The binder covers a mostly helical surface on a DUF6396 domain-containing protein from Massilia, where exposed hydrophobic side chains lie among acidic and basic ones. The target sequence may represent just one domain of that protein. All structures and binding changes described here are computed, not measured.

Target sequence: MALAGAYLKAERCDAEEAMVMCAYKQGHGPAAYDLGVTARLFKNFAAALEYYQAGTRFGSKESAAALMFIFDTEEWSLRDKQDQVALREIGIMPDTERKSRYDQISDALDLNPDLKLIRLDQVLPLPPAELPTWKGIQDVIEPDPEGPPSY

Starting design, a 93-residue minibinder: KKDERRIKLEKMLKELDDLFEKVYKLFPKGGGDPEFVKKFIEDIEDLKKNLRRKMKNDKKSDKSIERLLRTNIRILKKLERILEKAQDDEERQ

A model of the two together, with the target as the first chain:
């Protein structure tokens, strides 16, 4: 039984933040981004990453850009030490490749916000997972279950 | 065309400044942890210095600057709403 739409109508969203959470659970990219911004504001970096990753999956270019900056070496040099420690504790380090992949995804979503990023978690699993290789943006979108074209 | 993008970025930086001033004035009325407030003020001032430096160095970073501005304007708008709600609740006491 798919109750997600019923929750939106059934007053589970009886406050502004509850309404944003209900929209997030229904796959609304801007809602995911908003939750990520709130989590970032209160220094809940683990939640911010999860919300931004979901927002990117839902087509939010702003969520992808936020993730790009989390891994940006230059941004890291401007963070204070307590924030750096908190990020390292959840496995986040400067990472030029993750930054580059999120940058490419953000640009792709800017051009086509309807992209379905069904393989996002396979090519950009959040730390502490290791970053797999990829051939480019097509690996995020294409649903080839056997991977890249074989022989 | 660069002039138009730079005008847009300066406008967004002005919006950030204006929002920061609003939030700054709301902190004493909205309560909140003084250490959180102090840290947040320092972070925004550091961000503004970083953004002005990036714009001055004439790098091809205008897209990154716009994305940073947009993100932080959204953060300030969210905080403004939180502080205004806290102030309204206090006044109803």
């Amino acid at each position: 039984m798919a109750l997600a739409g019923a929750y939106l109508k059934a007053e589970r969203c009886d406050a502004e933040e509850a309404m944003v959470m209900c929209a997030y659970k229904q796959g609304h990219g801007p809602a995911a981004y908003d939750l990520g911004v709130t989590a970032r504001l209160f220094k809940n970096f683990a939640a911010a990453l999860e919300y931004y990753q979901a927002g990117t999956r839902f087509g939010s270019k702003e969520s992808a850009a936020a993730l790009m900056f989390i891994f940006d070496t230059e941004e890291w040099s401007l963070r204070d030490k307590q924030d750096q420690v908190a990020l390292r504790e959840i496995g986040i380090m400067p990472d030029t490749e993750r930054k580059s992949r999120y940058d490419q995804i953000s640009d792709a979503l800017d051009l086509n916000p309807d992209l379905k990023l069904i393989r996002l978690d396979q090519v950009l699993p959040l730390p502490p997972a290791e970053l797999p290789t990829w051939k480019g943006i097509q690996d995020v979108i294409e649903p080839d279950p056997e991977g890249p074209p074989s022989y | 065309k660069k002039d138009e993008r730079r005008i847009k970025l300066e406008k967004m930086l002005k919006e950030l400044d204006d929002l920061f001033e609003k939030v700054y004035k709301l902190f004493p009325k909205g309560g909140g942890d003084p250490e959180f407030v102090k840290k947040f003020i320092e972070d925004i001032e550091d961000l503004k210095k970083n953004l002005r430096r990036k714009m001055k160095n004439d790098k091809k970073s205008d897209k990154s600057i716009e994305r940073l501005l947009r993100t932080n304007i959204r953060i300030l708008k969210k905080l403004e709403r939180i502080l205004e709600k806290a102030q309204d609740d206090e006044e109803r006491q």

The binder initially engages through its second and third helices. On helix 2, F40 rests against target L41, while K39, D43 and K54 form salt bridges with target D80, K43 and E74, respectively. On helix 3, L68, I75, L79 and I82 meet hydrophobic target residues, and a series of lysines and arginines pairs with target carboxylates. Each round applies one or more swaps to the incumbent, the best design so far, and is compared with it.

In round 1, L68→Q likely leaves complex formation unaffected. The helix 3 leucine lies against target F69 and E75. Glutamine keeps the F69 contact and hydrogen-bonds to E75, while the pose shifts and binder D43 loses its salt bridge to target K43. A site bordered by both a ring and a carboxylate plausibly suits either side chain. The starting design remains the incumbent.

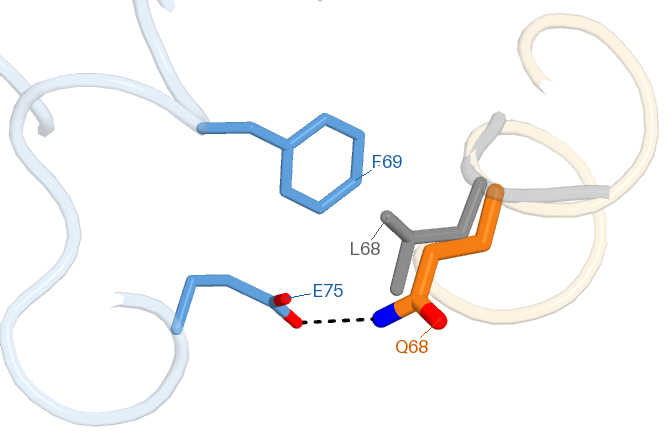
L68→Q beside target F69 and E75, with the old side chain in gray, the new one in orange and target residues in blue. Dashes in these pictures mark polar contacts in a single prediction; the discussion ignores those that don't recur across predictions.

Round 2 tests K78→F, and the predicted effect on binding is strongly unfavorable. This helix 3 lysine forms a salt bridge with target D34 and both touches and hydrogen-bonds to target T38. Phenylalanine can make neither polar interaction and may leave the aspartate without a partner. The variant cannot be placed reliably on the target, so this explanation is an inference from the old contacts. The swap is dropped.

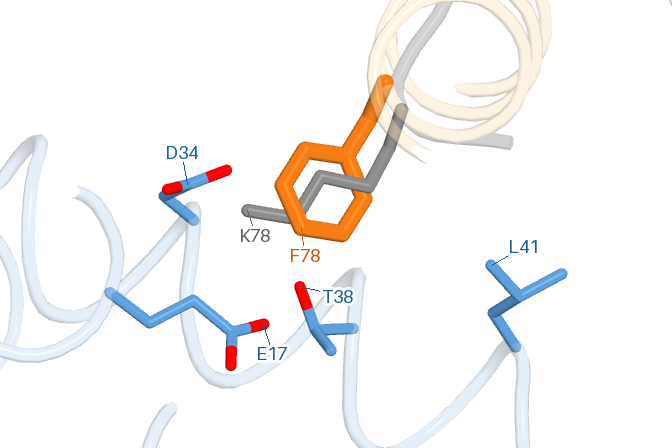
K78→F, with the variant laid onto the earlier pose near target E17, D34, T38 and L41.

In round 3, what R74→Y does is boost predicted binding. The arginine, one helical turn before K78, lies against target Y33 and V37 and forms a salt bridge with D34. Tyrosine contacts the same residues, resting on D34 and hydrogen-bonding to it as the pose shifts. Its ring probably fits the hydrophobic surface better while its hydroxyl satisfies the carboxylate, and binder K78 still supplies a positive charge there. This variant becomes the incumbent.

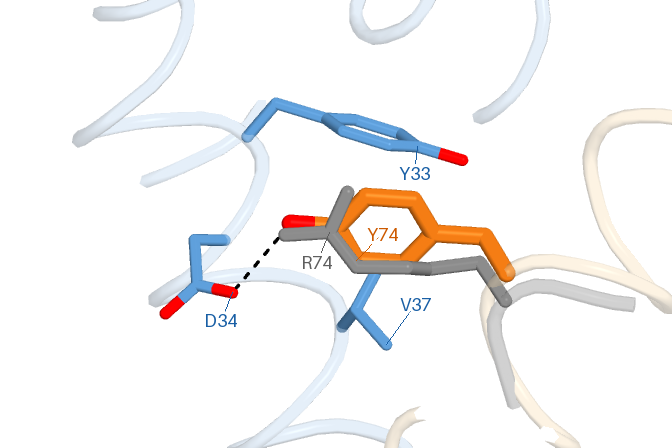
R74→Y with target Y33, D34 and V37.

Round 4 combines L79→Q + K85→P, which likely makes little difference to complex formation. Both positions are in the later part of helix 3. L79 only grazes target Y7 in the incumbent, and glutamine grazes target L41 instead in a shifted pose. Proline gives up the salt bridges from K85 to target D14 and E16, suggesting that these peripheral pairs contribute little. Neither swap is kept.

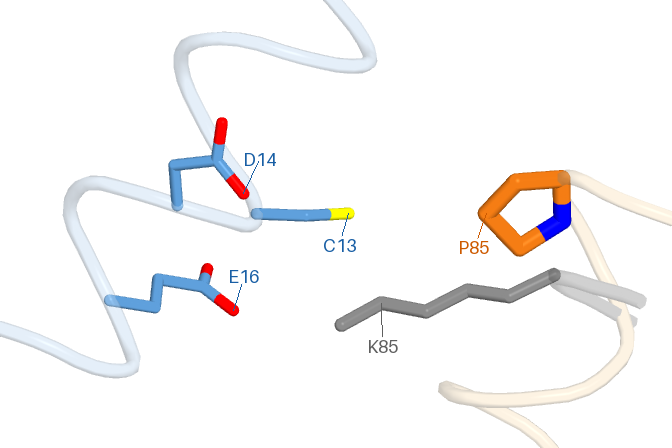
K85→P near target C13, D14 and E16.

For K85→R alone, in round 5, the computed effect is neutral. Arginine keeps the salt bridge to target E16 but not the one to D14, and the pose moves. Together with the proline result, this points to a position that accepts very different side chains. The incumbent retains its lysine.

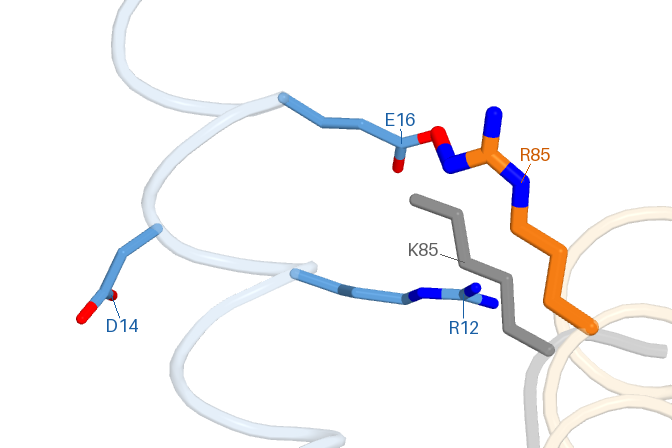
K85→R near target R12, D14 and E16.

In round 6, K78→L + A86→S sharply reduces predicted binding. The incumbent's K78 lies against target V37 and T38, with its salt bridge to D34 and hydrogen bond to T38 intact, whereas A86, farther along helix 3, has no stable target contact. No dependable binding geometry emerges for the variant. The swaps are not separated, but the resemblance to round 2 implicates position 78, where a purely hydrophobic side chain appears unable to replace the lysine's charged tip. Both are discarded.

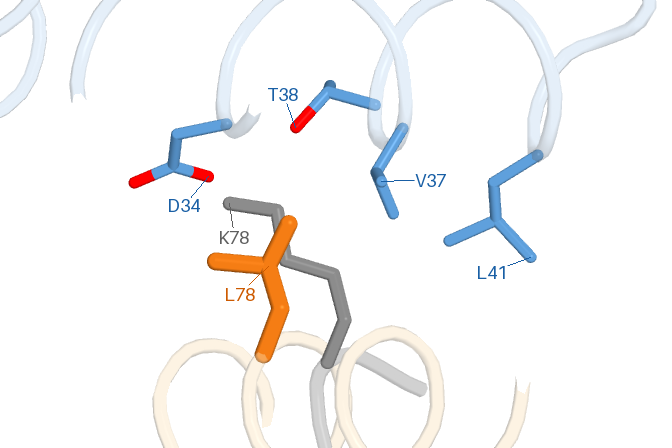
K78→L with target D34, V37, T38 and L41.

Round 7 introduces E42→S + D43→E on helix 2, a pair that likely favors complex formation. Neither old residue holds a steady contact in the incumbent, and the new serine makes none here. The longer glutamate forms a salt bridge with target K43, although it also approaches the like charges of D80 and D83. Elsewhere, binder K39 gains a hydrogen bond to target Q82 while nearing target K43, and binder N50 regains contact with target L78. Added reach at position 43 may help, as may removing a negative charge at 42 near an acidic loop, but the contributions are not isolated. Both swaps enter the incumbent.

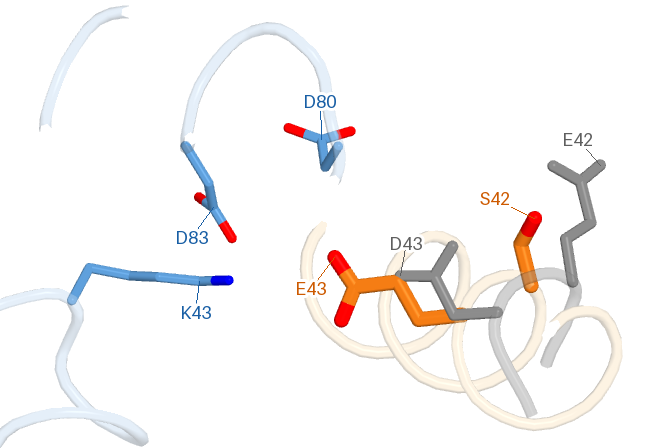
E42→S + D43→E near target K43, D80 and D83.

In round 8, the predicted effect of I75→V on binding is neutral. The helix 3 isoleucine makes only marginal contact with target V37, R40 and L41. The smaller valine settles against L41, and binder K78 and R81 gain contacts with target L41 and E16, respectively. Either branched hydrophobic residue seems adequate for this patch, and isoleucine stays.

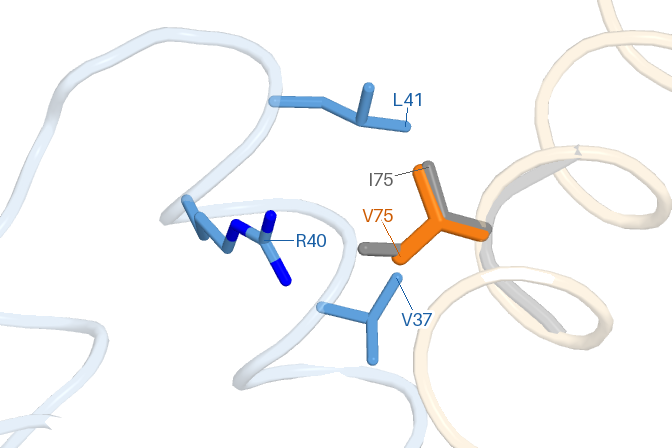
I75→V with target V37, R40 and L41.

Round 9 tests I82→L, which leaves modelled binding essentially as it was. The isoleucine, on helix 3, brushes target Y7 and L41. Leucine lies against target F42 instead, and binder D89 picks up a contact with target R12. These additions bring no evident advantage, so the incumbent stands.

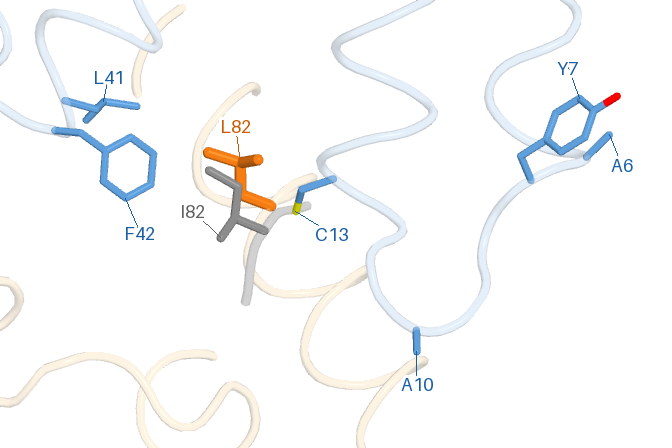
I82→L among target A6, Y7, A10, C13, L41 and F42.

In round 10, I82→S likely has little effect on complex formation. The small, polar serine loses even the isoleucine's light contacts, and binder R81 loses its salt bridge to target E16. Since leucine and serine perform alike, hydrophobic contact at position 82 appears to matter little. The swap is not retained.

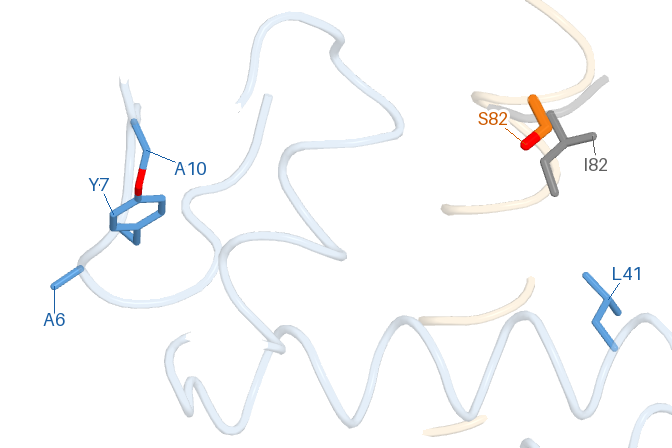
I82→S near target A6, Y7, A10 and L41.

Round 11 returns to L68→Q on the current incumbent, and the computed effect is again neutral. Glutamine preserves the contact with target F69 and replaces the leucine's nonpolar contact with E75 by a hydrogen bond. Binder E43 loses its salt bridge to target K43 without an apparent net cost. The position thus tolerates a polar side chain in both backgrounds, and leucine is kept.

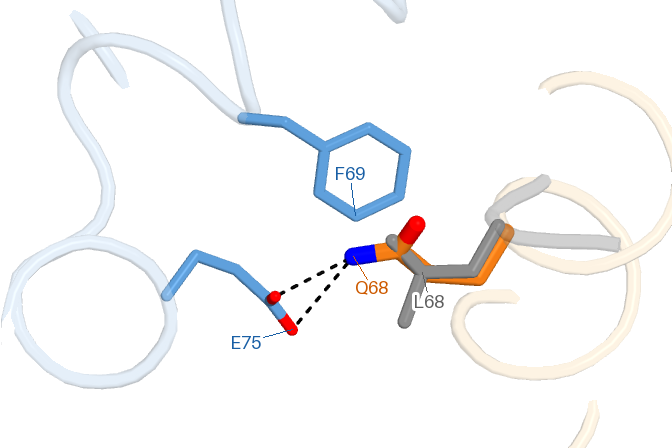
L68→Q in the updated design, with target F69 and E75.

In round 12, L68→P + K85→M greatly reduces predicted binding. Proline still touches target F69 but loses E75, methionine gives up the salt bridge to target E16, and the pose shifts. The swaps are not tested individually, but position 85 already tolerated loss of its charge in round 4. The likelier cause is proline at 68, which lacks a backbone amide hydrogen and could distort helix 3 in the midst of its binding face. The incumbent is unchanged.

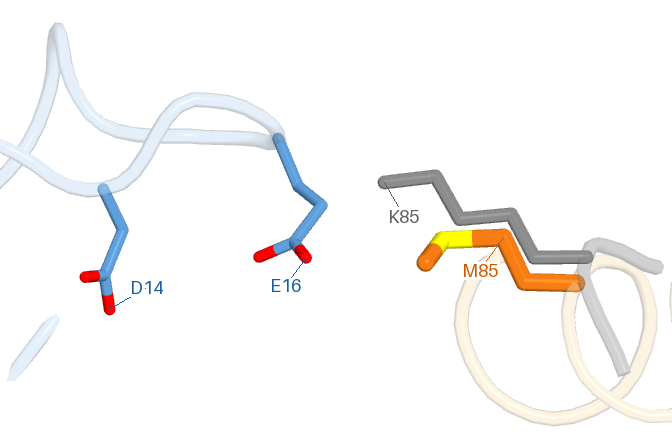
K85→M near target D14 and E16.

Round 13 pairs G32→P + E43→R and likely leaves complex formation about the same. Position 32 sits in a binder loop and has no steady target contact with either residue. At 43, arginine loses the salt bridge to target K43 and, in a shifted pose, lies near the positive charges of R40 and K43 instead of the negative D80 and D83. Either charge therefore meets some repulsion on this mixed surface. The result cautions against crediting the round 7 gain to the salt bridge alone. Neither swap is carried forward.

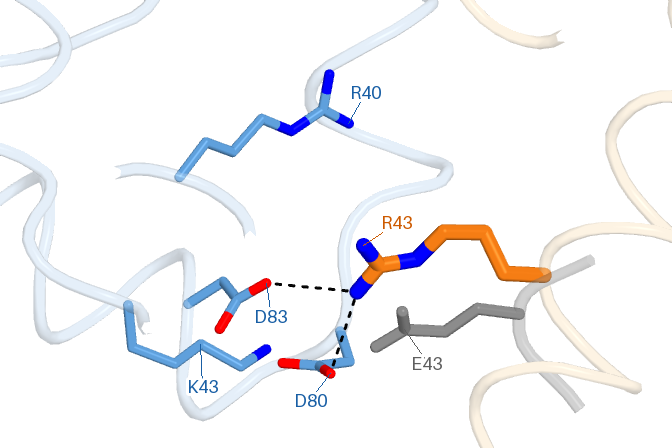
E43→R among target R40, K43, D80 and D83.

Round 14 tests D46→F, and the predicted effect on binding is strongly favorable. The helix 2 aspartate has no stable target contact, whereas phenylalanine nestles against target E75, L78 and R79. The pose shifts, bringing binder F36 onto target F42, F40 onto target L41 and K39 against target K43, while K39 loses its polar links to target D80 and Q82. The ring probably buries the leucine and the aliphatic portions of its charged neighbors, and it also removes a negative charge from an acidic region. This variant becomes the incumbent.

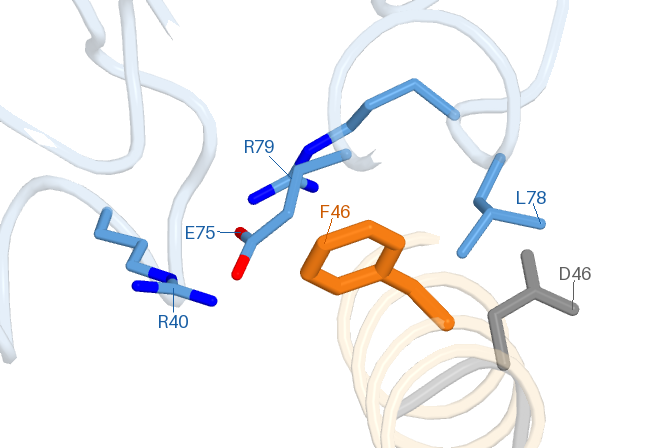
D46→F with target R40, E75, L78 and R79, the old binder laid onto the new pose.

In round 15, L26→K + R67→K leaves predicted binding where it was. Position 26, on helix 1, makes no steady contact before or after. On helix 3, lysine at 67 keeps the arginine's salt bridges to target D103 and D107 and lies against F69 instead of A65 and M68. Either basic residue appears to serve this acidic patch. The incumbent is retained.

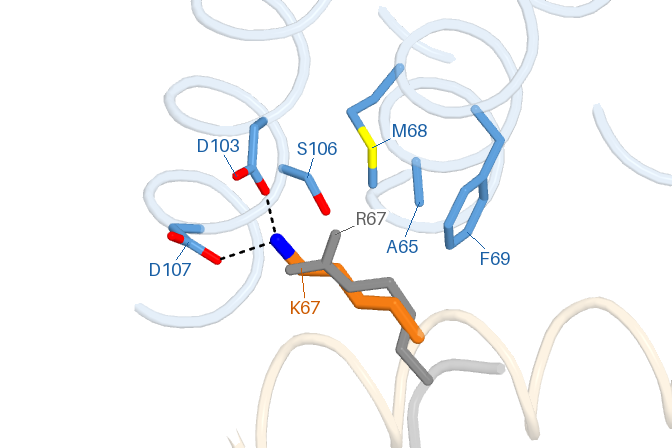
R67→K with target A65, M68, F69, D103, S106 and D107.

In round 16, T71→L likely disfavors complex formation. The helix 3 threonine only skims target Y33, and leucine presses more fully against it. However, the pose shifts and the helix 2 contacts gained in round 14 by F36, K39 and F40 disappear, while K39 returns to target D80 and Q82. The extra bulk may push the binder out of its better seating, outweighing the local gain. Threonine is kept.

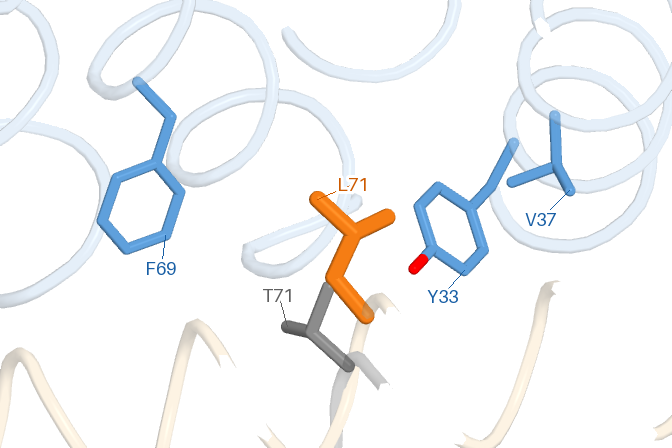
T71→L with target Y33, V37 and F69.

The best design overall is the round 14 variant, carrying E42→S + D43→E + D46→F + R74→Y. It is predicted to bind far better than the starting design, and its interface is modelled with confidence.

Final design: KKDERRIKLEKMLKELDDLFEKVYKLFPKGGGDPEFVKKFISEIEFLKKNLRRKMKNDKKSDKSIERLLRTNIYILKKLERILEKAQDDEERQ

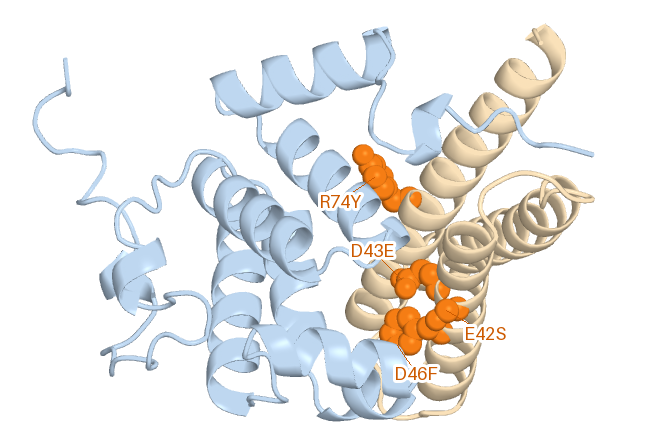
The final complex, with the target in pale blue, the binder in pale orange and side chains that differ from the start as orange spheres.

The predictions favor a binder that sets aromatic rings on two parts of this target: phenylalanine at binder position 46 against target E75, L78 and R79, and tyrosine at 74 against target Y33 and V37, with a hydrogen bond to D34. They also favor lysine at 78, paired with target D34 and T38. In the final model, binder F36, F40, I75 and L79 cover the hydrophobic patch around target L41 and F42, and a basic residue at 67 meets target D103 and D107. Binder S42 hydrogen-bonds to target D80 and E43 forms salt bridges with target R40, K43 and R79. These two residues are favored as a pair, although the charge at 43 appears negotiable. Position 75 accepts valine, 68 accepts glutamine, and 82 and 85 are permissive. The predictions argue against a purely hydrophobic residue at 78, against enlarging threonine 71 to leucine and, less directly, against proline at 68.